# Reading the interface between a minibinder and an MSS4 homolog

The target is the guanine nucleotide exchange factor MSS4 homolog from Ditrysia: MAEMENDVSPIETEQREYVEDGKNKLVVQCKFCGSKILDKKSSNYIAQEKDLPLMQQASNNDREVQNETIKEFYHVENMYTFENIGFTHTVDNHKYLSCADCDAGPVGYHDTNTRHSYVAISRIVHSK

The starting design is a 74-residue minibinder: PPHILDVILDLGLPGYLPKLNKLKDGRYRYTLIFKNNGGEEEIVTMEFDDATLSESIPMRFAEAVRRAKARRHQ

In silico complex, binder last:
Amino acid sequence: MAEMENDVSPIETEQREYVEDGKNKLVVQCKFCGSKILDKKSSNYIAQEKDLPLMQQASNNDREVQNETIKEFYHVENMYTFENIGFTHTVDNHKYLSCADCDAGPVGYHDTNTRHSYVAISRIVHSK
Amino acid sequence: PPHILDVILDLGLPGYLPKLNKLKDGRYRYTLIFKNNGGEEEIVTMEFDDATLSESIPMRFAEAVRRAKARRHQ
């Protein structure tokens, strides 16, 4: 199954470099300001699909939301696991996550029914 | 125990972004930035310690926010 993505998708080596034992091996940081969002081994890797608005859509004046399908997340069961996190407003059963220090986002979403949070791996950077 | 997001909704501030930081000394900080009833920006913070995260912390934060929201003249 992993081999189905080896030609056009991120390679297995890239996943192994930042995931170990099903957890984030590395520190998760905001890609814009470097604020630490998650410490090592604090969250669980999960493959799932979720549409999120494009980052920095707050500067978009046409109010039309364009989405991107995200396929890899770090699952965080307790909000107090975060080193730094902000929550944006959104109706329905979700709120979006943002960097607490620079407000960049959405970097993920928060399910208000389960109180679990999901950080989009493509929207952060890892630090050793 | 009440969740901080529900507390902010109950205060009538659903459009405002709560922030959570874990401080270097192990304490936590809630921050909310919003406009008070006089139209001026308020920044409300509350620091608290450790994983007990007692049920009273969200309600104490709500009280601080409610007082700041009611300000009209600075």

The site centres on the target strand N84 to T88, which pairs with the binder's first strand. Target M79 and Y80 offer a helical packing surface, while target F87, K95, H110 and R115 face the binder's first helix. Below, residues numbered 79 or higher belong to the target, and all others to the binder.

The structures here are computed rather than measured, so every effect on binding is a prediction. Each mutant is made from the running best, initially the starting design, and compared with it.

## The first strand, first helix and Y80 patch

In the model, the K22->D mutant and the running best bind about equally: true or false? False; the mutant is predicted to bind far worse. K22, on the first strand, lies against target E83 and shares a backbone hydrogen bond with it. Aspartate plausibly repels that glutamate, but the mutant yields no reliable bound arrangement to inspect.

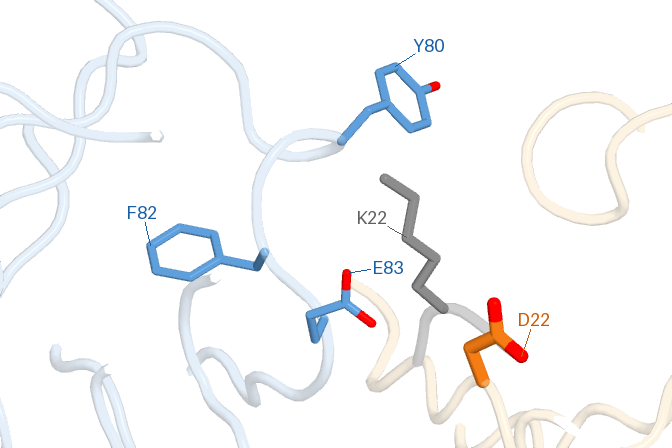
K22->D, with the old side chain gray, the new one orange, and target Y80, F82 and E83 blue. These views use one predicted model apiece and draw its polar contacts as dashes; the description keeps to bonds found in a majority of the models.

Does D6->Q strengthen or weaken the modelled complex? It does neither. On the first helix, D6 forms a salt bridge with target R115, whereas glutamine rests against R115 and M79. That packing may make up for the missing charge.

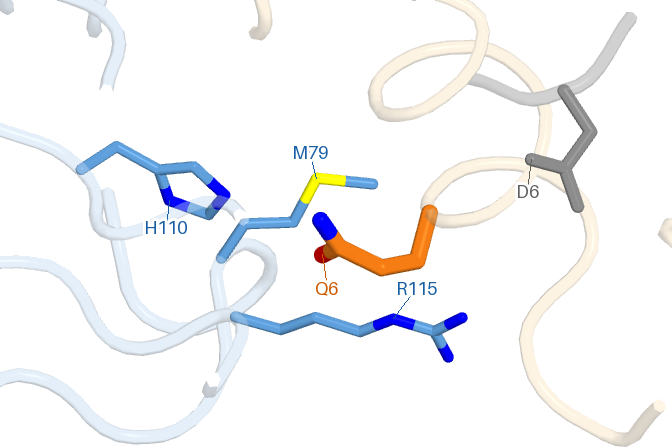
D6->Q near target M79, H110 and R115, with the old binder laid onto the new pose.

Can I order D50->L without worrying about losing binding? Yes, binding is predicted to improve. The loop aspartate has no lasting target contact, while leucine reaches Y80, probably giving its ring a better nonpolar neighbour. Binder Y28 also gains a hydrogen bond to the Y80 backbone, and L9 meets target K95. This mutant becomes the running best.

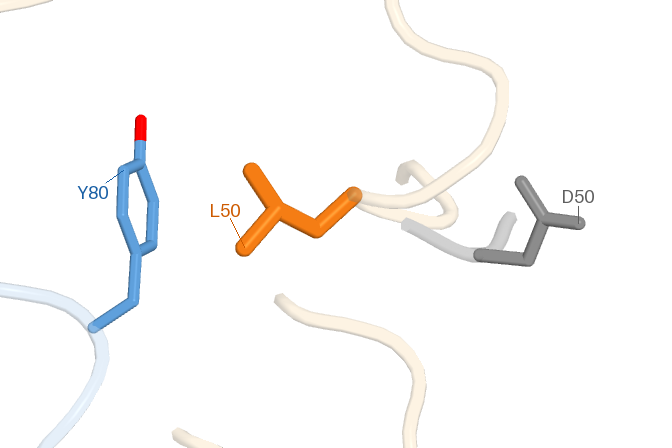
D50->L beside target Y80, with the old binder laid onto the new pose.

Could you tell me whether N21->Q is likely to hurt the interaction? No, the predicted interaction stays about the same. Glutamine preserves this strand position's hydrogen bond to target N84. It also bonds to D101 and touches A100, with no evident benefit, so N21 stays.

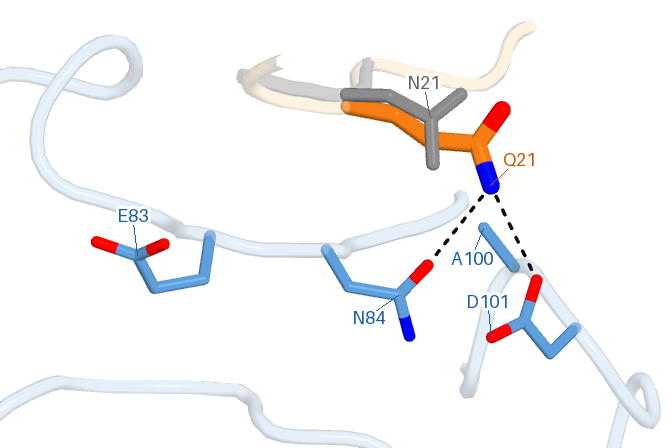
N21->Q among target E83, N84, A100 and D101.

## The surface around K95

The L9->D mutant matches the running best in predicted binding: true or false? False; it is predicted to bind better. Leucine on the first helix merely leans on target K95, while aspartate forms a salt bridge, apparently a better use of that positive charge. Binder Y30 gains a hydrogen bond to Y80, although K22 loses a salt bridge to E83. D9 is carried forward.

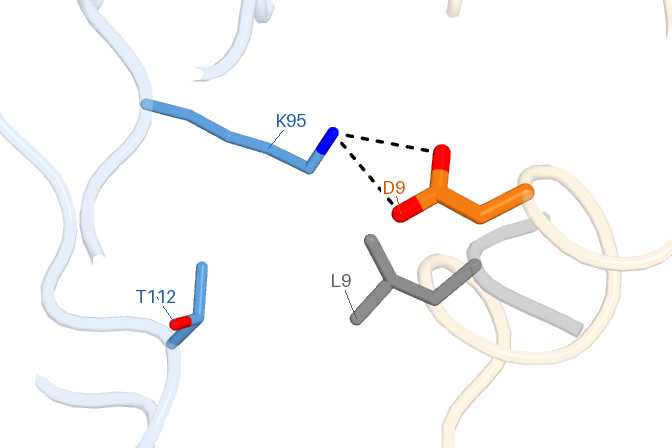
L9->D with target K95 and T112.

Does H3->W/L5->Q/P18->I strengthen or weaken the complex? Neither, by prediction. W3 gives up the contact with target R115, Q5 trades packing against F87, K95 and H110 for a hydrogen bond to K95, and I18 keeps proline's contacts with F87. The D6 and D9 salt bridges disappear, but new hydrogen bonds from binder Y16 to H89 and T90 may compensate. The running best is unchanged.

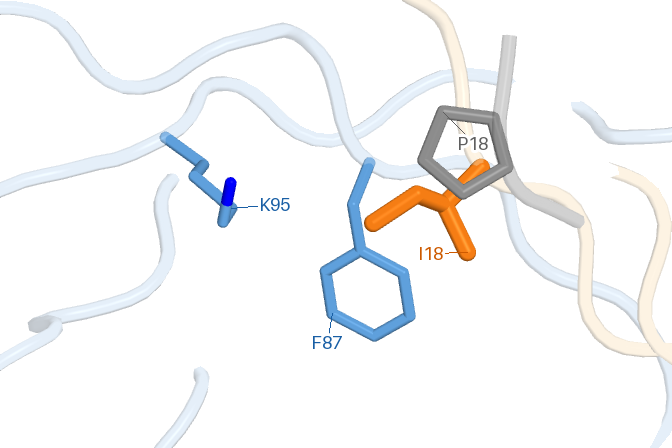
P18->I with target F87 and K95.

Can I order L5->I without risking binding? Yes, binding is expected to improve. Isoleucine retains leucine's contacts with target F87, K95 and H110, reaches M79, and adds a hydrogen bond from its backbone to K95. The branched side chain may reseat the helix, since D6 now also pairs with K95 and D9 reaches H89 and T90. I5 joins the running best.

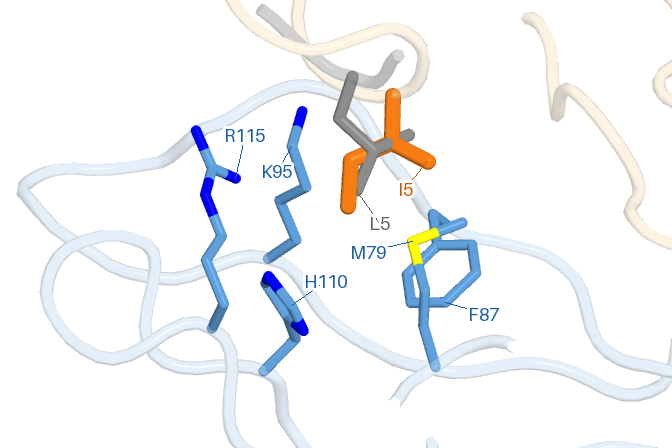
L5->I among target M79, F87, K95, H110 and R115.

Would you let me know whether D6->S is likely to hurt the interaction? Yes, the predicted loss is large. Salt bridges to target K95 and R115 give way to a hydrogen bond to R115. Glutamine's earlier tolerance suggests that charge is not everything: serine may be too short to pack in compensation, or D6 may matter more now that it also engages K95.

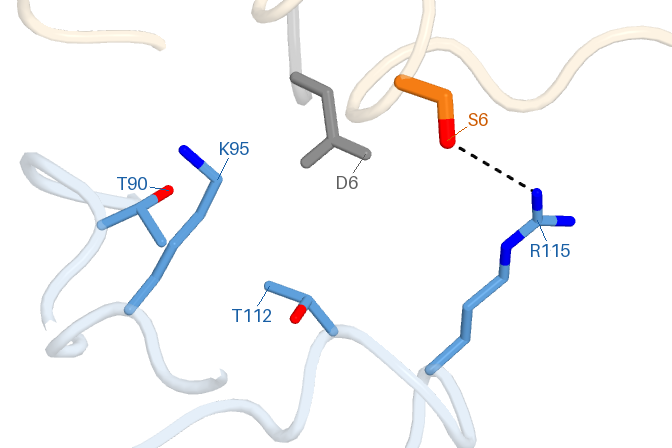
D6->S near target T90, K95, T112 and R115.

## The aromatic contacts and paired strands

F48->V leaves modelled binding about equal to that of the running best: true or false? False; predicted binding is far worse. F48, on the third strand, sits against target Y80, and valine makes no steady contact. The smaller side chain probably leaves the tyrosine less well enclosed.

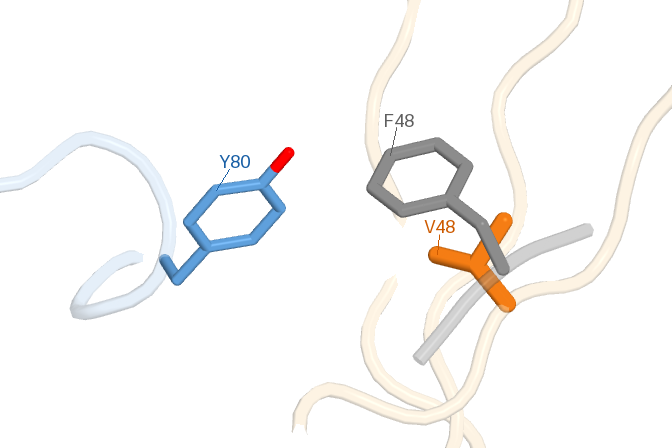
F48->V beside target Y80.

Does N21->V strengthen or weaken the complex? It greatly weakens it in the prediction. Valine only grazes target E83, N84 and A100, and the hydrogen bond to N84 is gone. Because the tolerated glutamine keeps that bond, an amide seems to suit this polar spot.

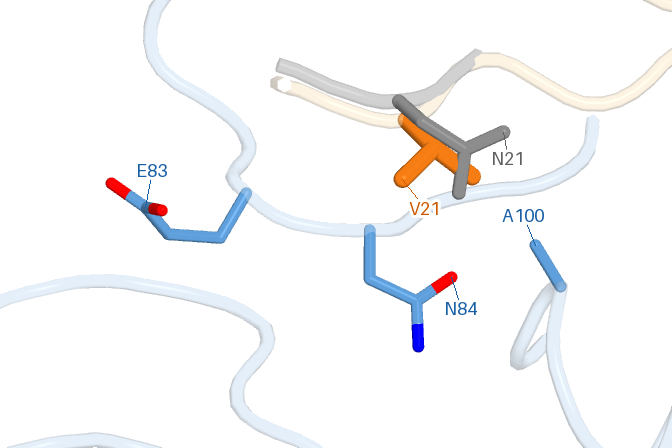
N21->V near target E83, N84 and A100.

Can I order I5->W and expect to keep binding? No, predicted binding drops sharply. Tryptophan still touches target M79, F87 and K95, but loses H110 and the backbone hydrogen bond to K95. Its bulk may displace the helix, as D6 also parts from K95 and D9 from H89.

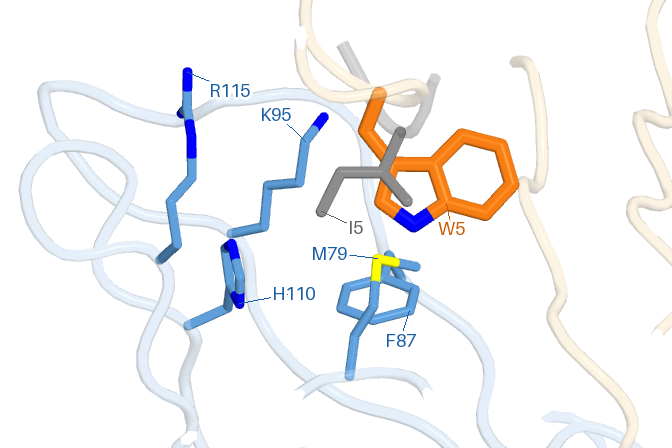
I5->W among target M79, F87, K95, H110 and R115.

Could you say whether L17->F/L20->K/L50->V is likely to hurt the interaction? Yes, it is predicted to hurt severely. In the running best, L17 lies along target G86 to T88, L20 nestles against M79, Y80 and F87, and L50 meets Y80. The mutant cannot be placed on the target with confidence. A charge in the nonpolar setting of L20 is a plausible cause, though the mutations are not tested separately.

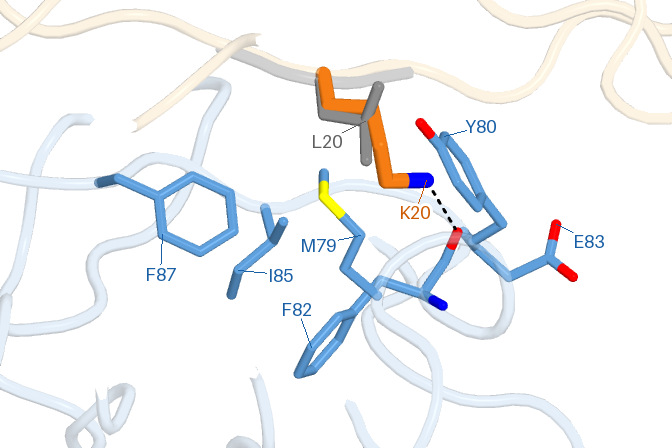
L20->K with target M79, Y80, F82, E83, I85 and F87.

The I5->L/I8->V/R60->S mutant and the running best have about equal computed binding: true or false? False; the mutant is predicted to bind worse. L5 loses touch with target K95, and V8 lacks isoleucine's contact with H89. Position 60, on the second helix, has no steady target contact either way. D9 also loses contacts with H89 and T90, suggesting a looser first helix without singling out one mutation.

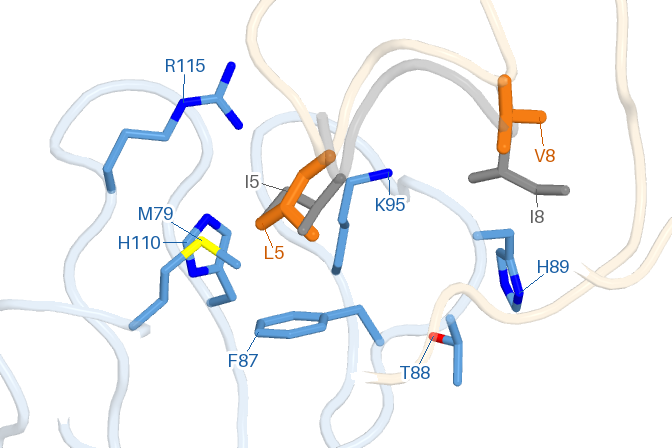
I5->L/I8->V near target M79, F87, H89, K95 and H110.

Does L20->A/N21->K/F48->K strengthen or weaken the complex? The modelled complex is much weaker. A20 keeps the backbone bond to target I85 but sheds leucine's packing, K21 exchanges the N84 hydrogen bond for a salt bridge with D101, and K48 leaves Y80. Together these losses seem to outweigh the new charge pair.

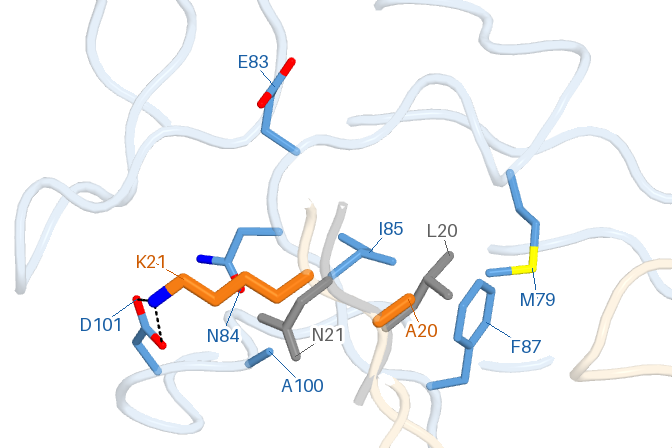
L20->A/N21->K near target M79, N84, I85, F87 and D101.

Can I order H3->Y/N21->H/F48->W without sacrificing binding? No, a large drop is predicted. Y3 keeps target R115 and adds M79, W48 still meets Y80, and H21 touches N84 but hydrogen-bonds to D101 instead. Losing the N84 bond may contribute, though the contacts do not clearly explain so large a fall.

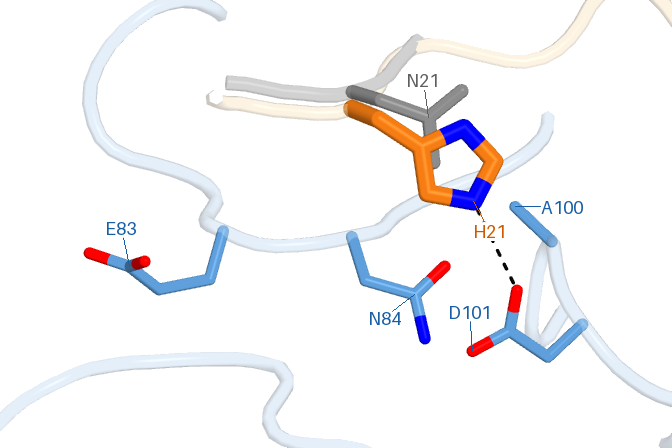
N21->H among target E83, N84, A100 and D101.

## Around F87, H89 and R115

May I ask whether I5->L/G15->E/P18->F is likely to hurt the interaction? No, it is predicted to help. L5 keeps isoleucine's packing partners without the backbone bond to target K95. In the loop, E15 reaches H89 where glycine has no steady contact, and F18 adds packing against F87 to the existing backbone bond. Binder Y16 also settles against T88 and pairs its backbone with H89. The gain may come from this closer fit of loop and strand, but no mutation earns the credit alone. All three are carried forward.

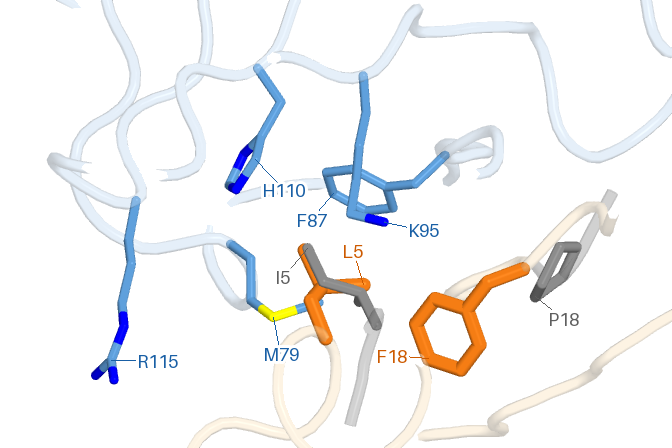
I5->L/P18->F among target M79, F87, K95, H110 and R115.

The H3->S mutant and the running best are predicted to bind about equally: true or false? True, about equally. Serine touches target R115 as histidine does, suggesting that this loop position needs no ring. H3 is retained.

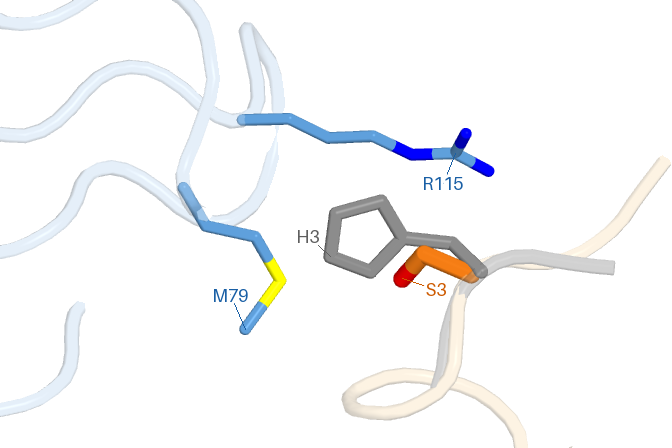
H3->S near target M79 and R115.

## The whole interface

The best design of the series carries L9->D/G15->E/P18->F/D50->L, with position 5 back at leucine. It is predicted to bind far better than the start, through a confidently modelled interface.

Its sequence is: PPHILDVIDDLGLPEYLFKLNKLKDGRYRYTLIFKNNGGEEEIVTMEFDLATLSESIPMRFAEAVRRAKARRHQ

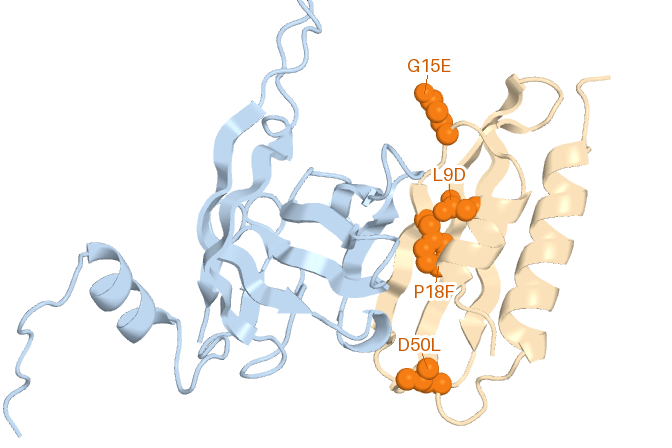
The final complex, with the target pale blue, the binder pale orange, and side chains that differ from the start as orange spheres.

The predictions favor a binder strand whose backbone pairs with target F87, I85 and E83 through positions 18, 20 and 22. They also favor nonpolar and aromatic side chains around target Y80, supplied by L20, Y28, Y30, F48, L50 and L53. On the first helix, they favor leucine or isoleucine at position 5, depending on the accompanying mutations, and aspartates at 6 and 9 facing target R115 and K95. E15, Y16 and F18 appear to work as a group along target F87 to H89. An amide is preferred at position 21, although N21 is not among the final model's steady contacts.

The same predictions argue against aspartate at 22, serine at 6, tryptophan at 5, and valine at 21 or 48. Lysine or alanine at 20 also looks risky, on evidence from combined mutations only.